# Antibody variants against ribosomal protein bS16

The target is bS16, a protein of the small ribosomal subunit, from an unclassified member of candidate division Zixibacteria. Its site spans strands and neighbouring loops, mixing hydrophobic side chains with several arginines.

Target sequence: MSVKLRLHRMGSKRRPFYRIVATDSRNRRDGRFIEVVGQYHPISKPPVFDVNQERVFYWLKTGSQPSQTVSSLLKQTGVWNKWLKLKKGESVSEMEVKKEVRQTSRKKSKKKQAKPEQATEAKA

Starting antibody Fv: VH: QVQLVQSGAEVKKPGASVKVSCKAFGYTFRFYFIHWVRQAPGQGLEWVGWIDAYNGETRYAQKFQGRVTMTRDTSISTAYMELSRLRSDDTAVYYCARENAQSADALGSWGQGTMVTVSS VL: DIQMTQSPSSVSASVGDRVTIACQASQYIDDKLNWYQQRPGKAPQLLIYKASSLESGVPSRFSGSGSGTDFTLTINSLQPEDFATYYCQQGYDDIFTFGGGTKLEIK

Structure prediction before any mutation:
Amino acid sequence: MSVKLRLHRMGSKRRPFYRIVATDSRNRRDGRFIEVVGQYHPISKPPVFDVNQERVFYWLKTGSQPSQTVSSLLKQTGVWNKWLKLKKGESVSEMEVKKEVRQTSRKKSKKKQAKPEQATEAKA
Amino acid sequence: QVQLVQSGAEVKKPGASVKVSCKAFGYTFRFYFIHWVRQAPGQGLEWVGWIDAYNGETRYAQKFQGRVTMTRDTSISTAYMELSRLRSDDTAVYYCARENAQSADALGSWGQGTMVTVSS
Amino acid sequence: DIQMTQSPSSVSASVGDRVTIACQASQYIDDKLNWYQQRPGKAPQLLIYKASSLESGVPSRFSGSGSGTDFTLTINSLQPEDFATYYCQQGYDDIFTFGGGTKLEIK
């Protein structure tokens, strides 16, 4: 059985948000969910990605593959780094993770994050 | 195993309030909506409202607007429904139910129910 | 609010019979129609979600069909444990409503 961690779109009348779901990728009955392990609010300010780390680590330990987007969000929050240390048998009890993530955008990630060089005056 | 365990039966006088609790087990509480549904003796099911356990947002059926308050405490995985200014026709079994994992517009797991009796 | 009308309000049947219960919405609800079984003295249990999807653990003798406004629950080859009350419920908007119920009694 191959399980994936992917986003599932939520909200009918509300602004869209996502759940992070563990799902059987062999898609018995159209990708039935096994469980919900998190939420992702890309439109909130700042955007928020919140997971149950124990359930995420359980699925990762079984060989589950996060989707590209879920993998990116796990990395941004520090959950992925925590997983890598846990996988090596290192202590992770002191490691904190964050829930704030960057807003996703089609072509703005590098330009939006350009650091100020030396212009501190009237550049505004 | 998903399990919802509700507080015990209540007997109240008209004009009082009641607060029913619903403790959740076997899943990550903050990621699912909790609904409340009631059933008067010998009658059908009546939806009272839902609460988003994540942020505390609520929606209530029109007939309960102004009399019902739904809250939750994520630290103990517990949802609450408080109904005020009780009347005899509020006598019912009150159920909490979690949204279904496959379809958020269905109610997949139900508590055992809490009988609330309102009598003078 | 979306009104849900179930018919019949009760039905008598024998073990082995095929029973059909109808549910009609007062407006279009796509496939957002769910079916519940309630045995006497027990909480309701989800049978079918999204009009035709069988909840895990529900026997295959239960089936649902329909879309839009007209929906049907069918029970093939009734068993003794199927004598209960059945409810439909719409989840199309964020205000849920239930049908009035159909009591299935042993003949």

All structures and binding effects here are computed, not measured. Numbering is sequential along each chain. Binder residues carry VH or VL, and unprefixed residues belong to the target. Each candidate is made from and compared with the template, the best design so far.

## 1. VH T28N/F33W

In CDR-H1, VH Thr28 hydrogen-bonds to Asn52, and VH Phe33 grazes Arg19. If we introduce T28N/F33W, does binding go down?

Prediction: Yes, it drops, and the template stays. VH Trp33 reaches Phe17, but VH Asn28 loses the hydrogen bond and VH Phe31 leaves Val36. These losses may outweigh the new aromatic contact.

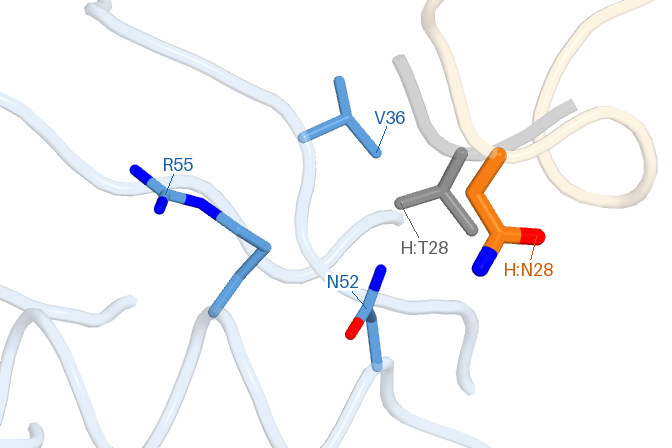
VH T28N near Val36, Asn52 and Arg55, with the old side chain gray, the new one orange and target residues blue. Each close-up shows one of several predicted models, with close polar atoms joined by dashes; a bond that most other predictions lack is treated as absent in the text.

## 2. VH Y32F/E99Q/G108A

VH Tyr32 in CDR-H1 hydrogen-bonds to the Val36 backbone. In CDR-H3, VH Glu99 forms a salt bridge with Arg19, while VH Gly108 has no stable contact. How does Y32F/E99Q/G108A alter the interaction?

Prediction: It is enhanced, and this becomes the template. In a shifted pose, VH Phe32 lies against Arg19 and Val36. Arg19 hydrogen-bonds to VH Gln99 and the backbones of VH Asn100 and VH Ala101. Enclosing the arginine may repay the lost salt bridge, though no single edit can be credited.

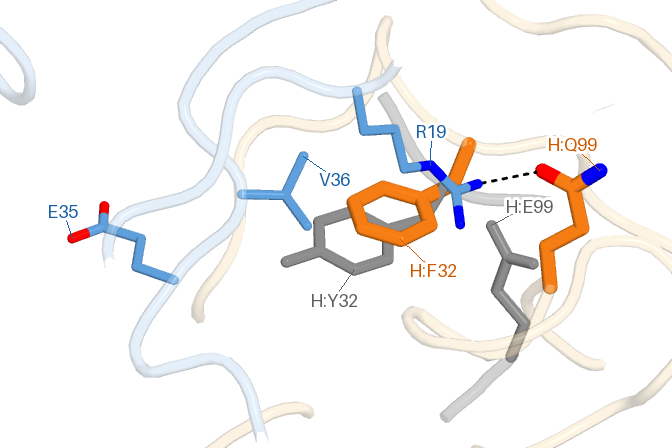
VH Y32F/E99Q with Arg19, Glu35 and Val36.

## 3. VH F32L/Y54F

VH Phe32 touches Arg19 and Val36, and VH Tyr54 in CDR-H2 meets Gln39 and Asp50. Would F32L/Y54F compromise the binder's hold?

Prediction: Yes, it likely would, so neither edit is kept. VH Leu32 retains only Arg19, and VH Phe54 only Gln39. Removing a ring from one and a hydroxyl from the other probably thins the packing.

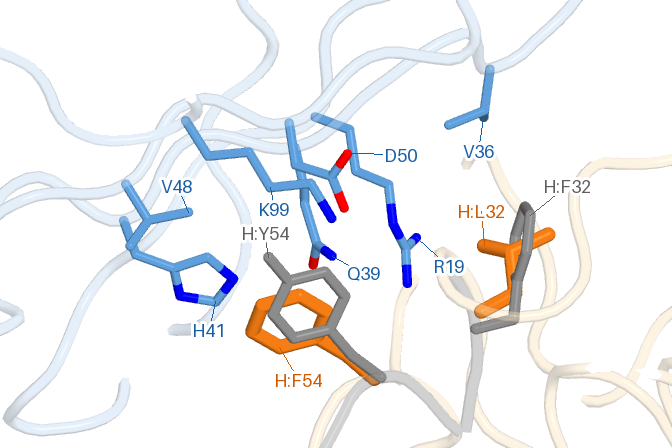
VH F32L/Y54F with Arg19, Val36, Gln39 and Asp50.

## 4. VH F32Y/Q99Y

VH Phe32 rests against Arg19 and Val36, while VH Gln99 hydrogen-bonds to Arg19. Is F32Y/Q99Y favourable for binding?

Prediction: No, it is strongly unfavourable, and the template stands. The pose moves, VH Tyr32 keeps only Val36, and VH Tyr99 touches Arg19 without the hydrogen bond. A bulky ring at VH 99 may crowd the arginine.

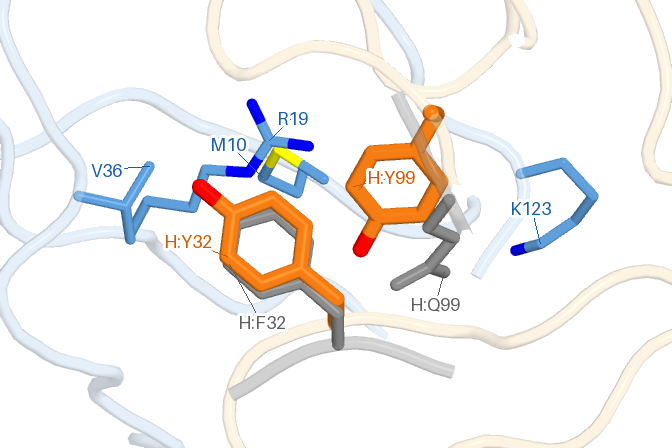
VH F32Y/Q99Y with Met10, Arg19 and Val36.

## 5. VH R30I/F31L/A104Y

VH Arg30 pairs with Asp50 and bonds to the Val51 backbone. VH Phe31 covers Val36 through Gln39, Asp50 and Val51, while VH Ala104 in CDR-H3 brushes Met10. Does R30I/F31L/A104Y improve complementarity?

Prediction: No, binding worsens greatly, and the edits are dropped. The binder cannot be placed reliably, so its new contacts are unknown. Losing both a charge pair and a broadly packed ring is a plausible cause.

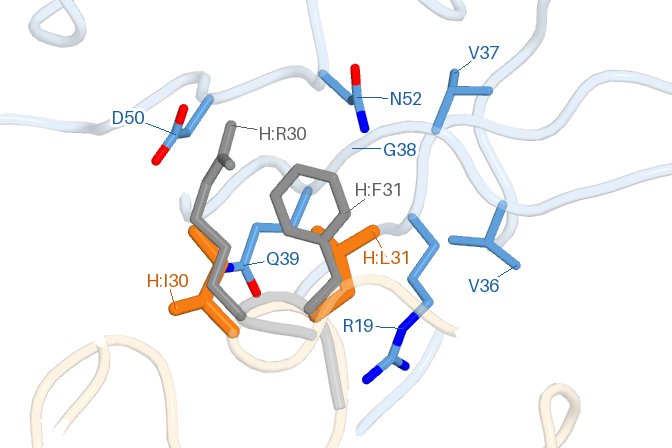
VH R30I/F31L with Val36, Gln39 and Asp50.

## 6. VH A101D/A104E

VH Ala101 bonds to Arg19 through its backbone, and VH Ala104 just reaches Met10. If we introduce A101D/A104E, does binding go down?

Prediction: No, it goes up, and both edits carry forward. VH Asp101 keeps the bond and adds contact with Phe33 and Val36. VH Glu104 meets Phe17, and the VH Ser103 backbone bonds to Arg19. The acids probably fill more space while suiting this basic surface.

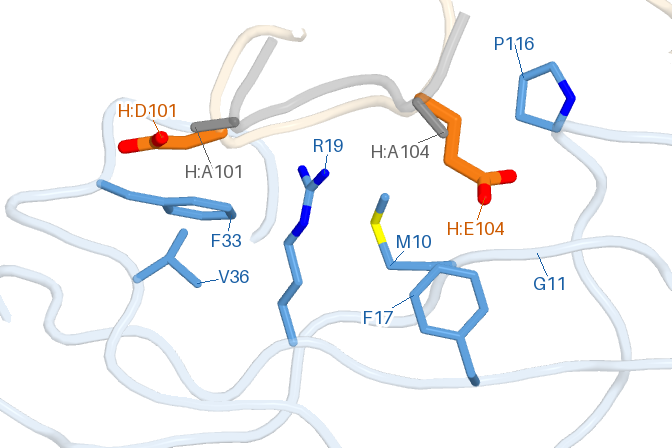
VH A101D/A104E with Phe17, Arg19, Phe33 and Val36.

## 7. VH Q102I/E104G

VH Gln102 hydrogen-bonds to His8 and Gly31 and touches Phe33, while VH Glu104 leans on Phe17. How does Q102I/E104G alter the interaction?

Prediction: It is sharply diminished, and the template stays. In a changed pose, VH Ile102 meets His8, Met10 and Arg19, while VH Gly104 has no lasting contact. VH Gln99 and VH Asp101 lose their Arg19 bonds, and hydrophobic packing apparently cannot replace that polar network.

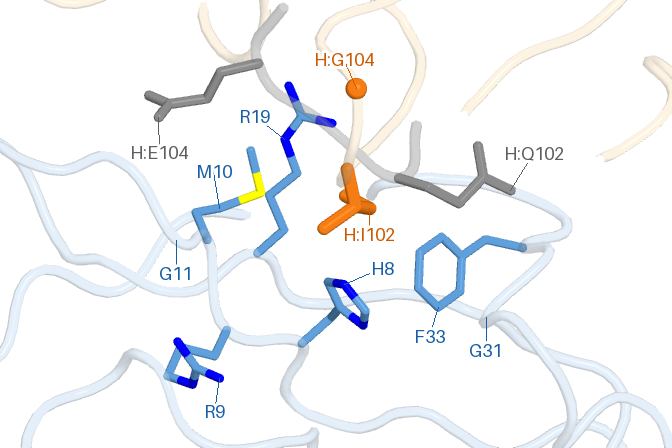
VH Q102I/E104G with His8, Met10, Arg19 and Phe33.

## 8. VH S103D/E104D

The VH Ser103 backbone bonds to Arg19, and VH Glu104 contacts Phe17. Would S103D/E104D loosen the hold?

Prediction: Yes, probably, so the pair is set aside. The binder shifts, with VH Asp103 grazing Met10 and VH Asp104 settling against it. Extra negative charge seems not to compensate for the lost contacts.

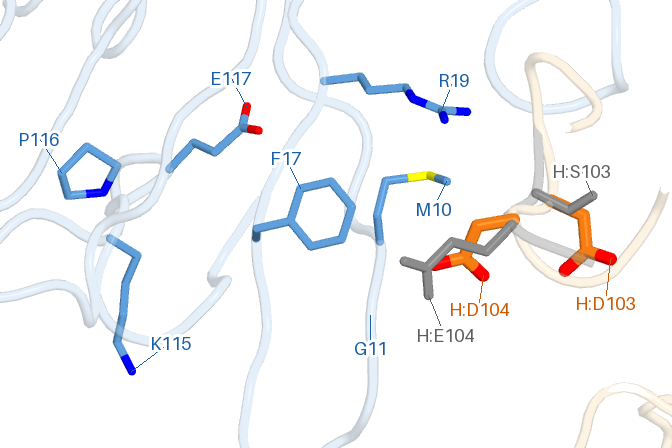
VH S103D/E104D with Met10, Phe17 and Arg19.

## 9. VH D101A/E104P

VH Asp101 touches Phe33 and Val36 and bonds to Arg19, while VH Glu104 meets Phe17. Is D101A/E104P a favourable change?

Prediction: No, it is unfavourable, and the acids remain. The pose shifts, VH Ala101 keeps only its backbone bond, and VH Pro104 sits against Met10. VH Ser103 loses its Arg19 bond. Reduced packing, lost charge or proline's rigidity could each contribute.

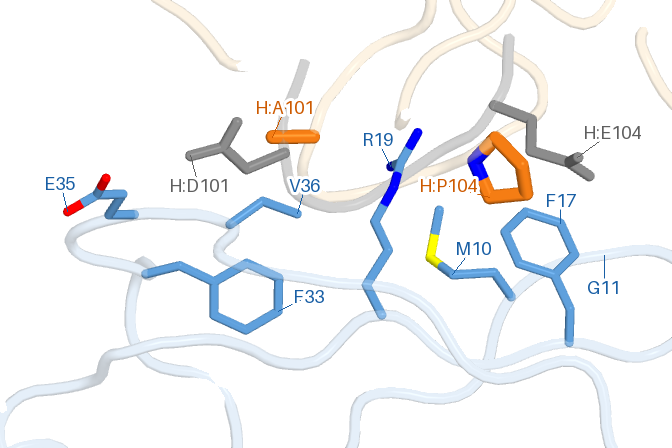
VH D101A/E104P with Met10, Arg19, Phe33 and Val36.

## 10. VL G91L/D94F

In CDR-L3, neither VL Gly91 nor VL Asp94 consistently touches the target. Does G91L/D94F improve complementarity?

Prediction: No, binding worsens, and the template is retained. The pose changes, but neither new side chain finds a stable partner. The contacts do not explain this result.

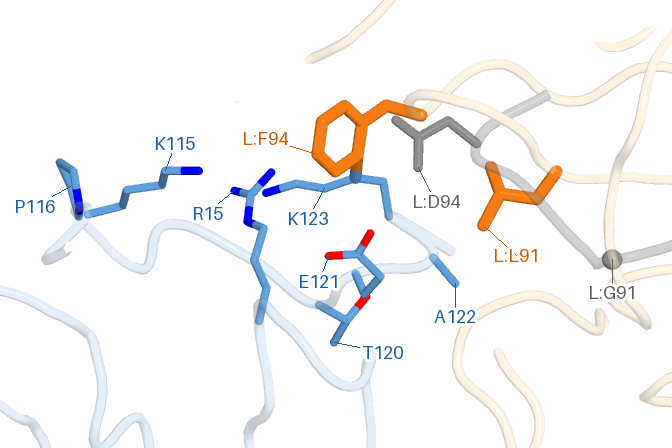
VL G91L/D94F with Arg15, Lys115 and Pro116.

## 11. VH S103R/E104D and VL G91E

VH Ser103 bonds to Arg19, VH Glu104 touches Phe17, and VL Gly91 has no regular partner. If we introduce these edits, does binding go down?

Prediction: Yes, it drops, and none is kept. VH Arg103 meets His8 in an altered pose, while neither new acid engages the target. Backbone bonds from VH Asp101 to Arg19 and VH Gln102 to His8 disappear, suggesting that CDR-H3 is displaced.

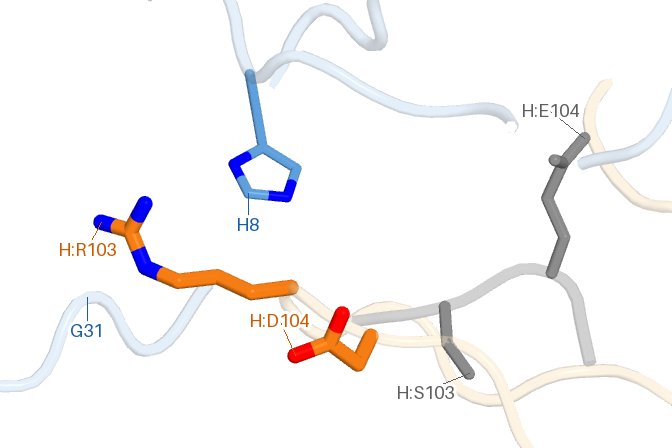
VH S103R/E104D with His8 and Gly31, the old binder overlaid on the new pose.

## 12. VH F32V/Q102N and VL Y49P

VH Phe32 contacts Arg19 and Val36, and VH Gln102 engages His8, Gly31 and Phe33. Framework residue VL Tyr49 skims Asp30. How do these edits alter the interaction?

Prediction: It is greatly diminished, and the template stands. VH Val32 scarcely reaches Arg19, VH Asn102 bonds to the Phe33 backbone, and VL Pro49 has no stable contact. The shifted pose costs VH Asn100 and VH Ser103 their Arg19 bonds. Smaller side chains may underfill the site, and proline may distort the framework.

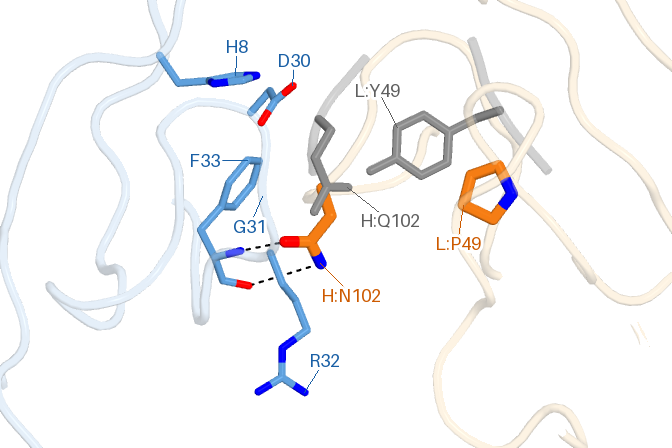
VH Q102N and VL Y49P with His8, Asp30 and Phe33.

## 13. VH F32Y/Q99D

VH Phe32 lies against Arg19 and Val36, and VH Gln99 hydrogen-bonds to Arg19. Would F32Y/Q99D compromise the hold?

Prediction: Unlikely; the hold probably tightens, and this becomes the template. VH Tyr32 keeps both contacts, and VH Asp99 forms a salt bridge with Arg19. VH Phe31 gains backbone bonds to Arg19 and Gln39. Candidate 4 also has VH Tyr32, which hints that the short acid matters, although the templates differ.

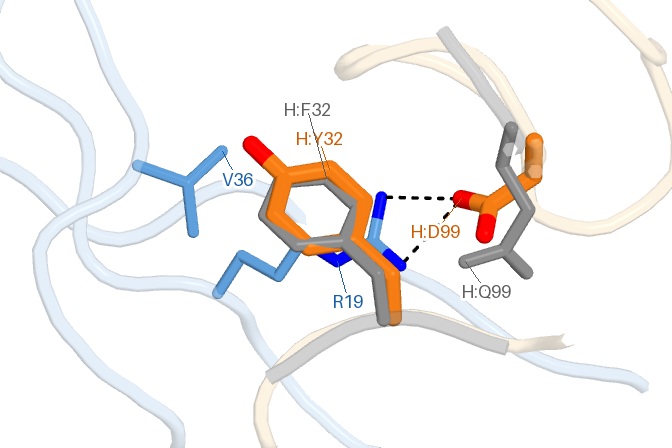
VH F32Y/Q99D with Arg19 and Val36.

## 14. VH Y54H and VL D93Q

VH Tyr54 touches Gln39, His41 and Val48 and hydrogen-bonds to Asp50. VL Asp93 pairs with Arg14. Are these edits favourable for binding?

Prediction: They are roughly neutral, so the template stays. VH His54 preserves the Gln39 contact and Asp50 bond, while VL Gln93 trades the salt bridge for a backbone bond to Arg15. Gains and losses may cancel.

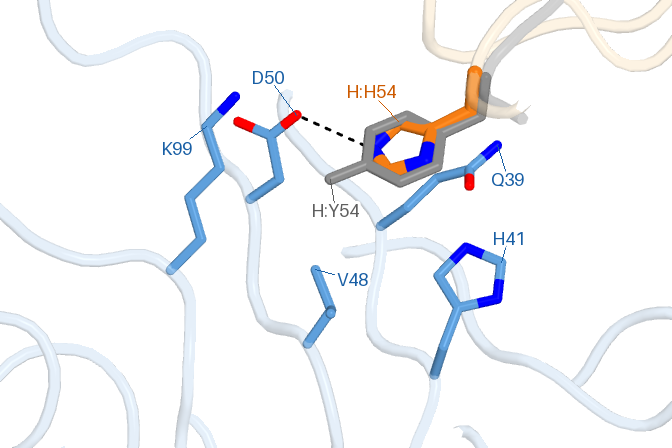
VH Y54H with Gln39, His41, Val48 and Asp50.

## 15. VH S103D/E104D

In this template, VH Ser103 brushes Met10, while VH Glu104 bonds to the Gly11 backbone and pairs with Arg15. Does S103D/E104D improve complementarity here?

Prediction: No, binding worsens, and the edits are dropped. VH Asp103 still grazes Met10, and VH Asp104 rests on Met10 instead of Gly11 and Arg15. VL Asp93 also loses Arg14. Aspartate may be too short to reach glutamate's partners.

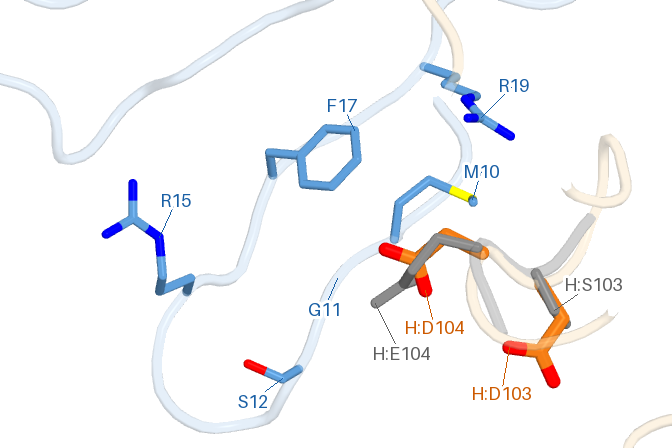
VH S103D/E104D with Met10, Gly11 and Arg15.

## What the target asks of a binder

Candidate 13 is the best overall, with a confidently modelled interface and far better predicted binding than the start. It carries VH E99D/A101D/A104E/G108A, with VH 32 back at tyrosine.

Final sequence: VH: QVQLVQSGAEVKKPGASVKVSCKAFGYTFRFYFIHWVRQAPGQGLEWVGWIDAYNGETRYAQKFQGRVTMTRDTSISTAYMELSRLRSDDTAVYYCARDNDQSEDALASWGQGTMVTVSS VL: DIQMTQSPSSVSASVGDRVTIACQASQYIDDKLNWYQQRPGKAPQLLIYKASSLESGVPSRFSGSGSGTDFTLTINSLQPEDFATYYCQQGYDDIFTFGGGTKLEIK

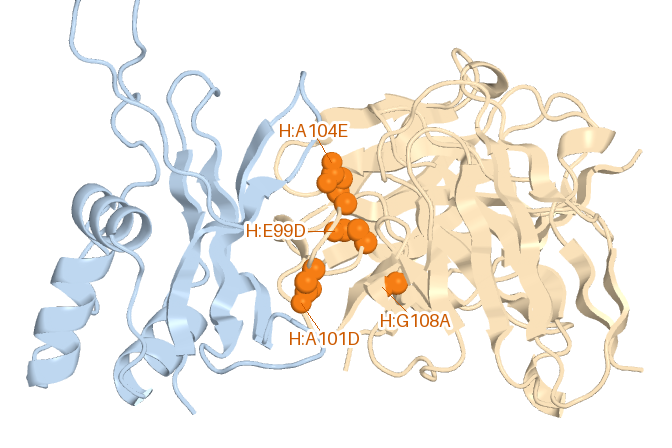
The final complex, with the target pale blue, the binder pale orange and side chains that differ from the start as orange spheres.

Along the strands, the predictions favour VH Arg30 opposite Asp50, aromatic rings at VH 31 and VH 32 around Val36, VH Thr28 beside Asn52, and a hydrogen-bonding ring at VH 54. They favour surrounding Arg19 with VH Asp99 and the CDR-H3 backbone, while VH Asp101 and VH Gln102 cover Phe33. Toward the basic loop, they prefer glutamate's reach at VH 104, with VL Asp93 and VL Asp94 adding charge pairs, of which the former appears replaceable.

They disfavour small aliphatic replacements for the CDR-H1 rings, bulk at VH 99, charge at VH 103, shorter side chains at VH 102 or VH 104, and large hydrophobic groups in CDR-L3. Because the edits come in groups, each preference is an inference.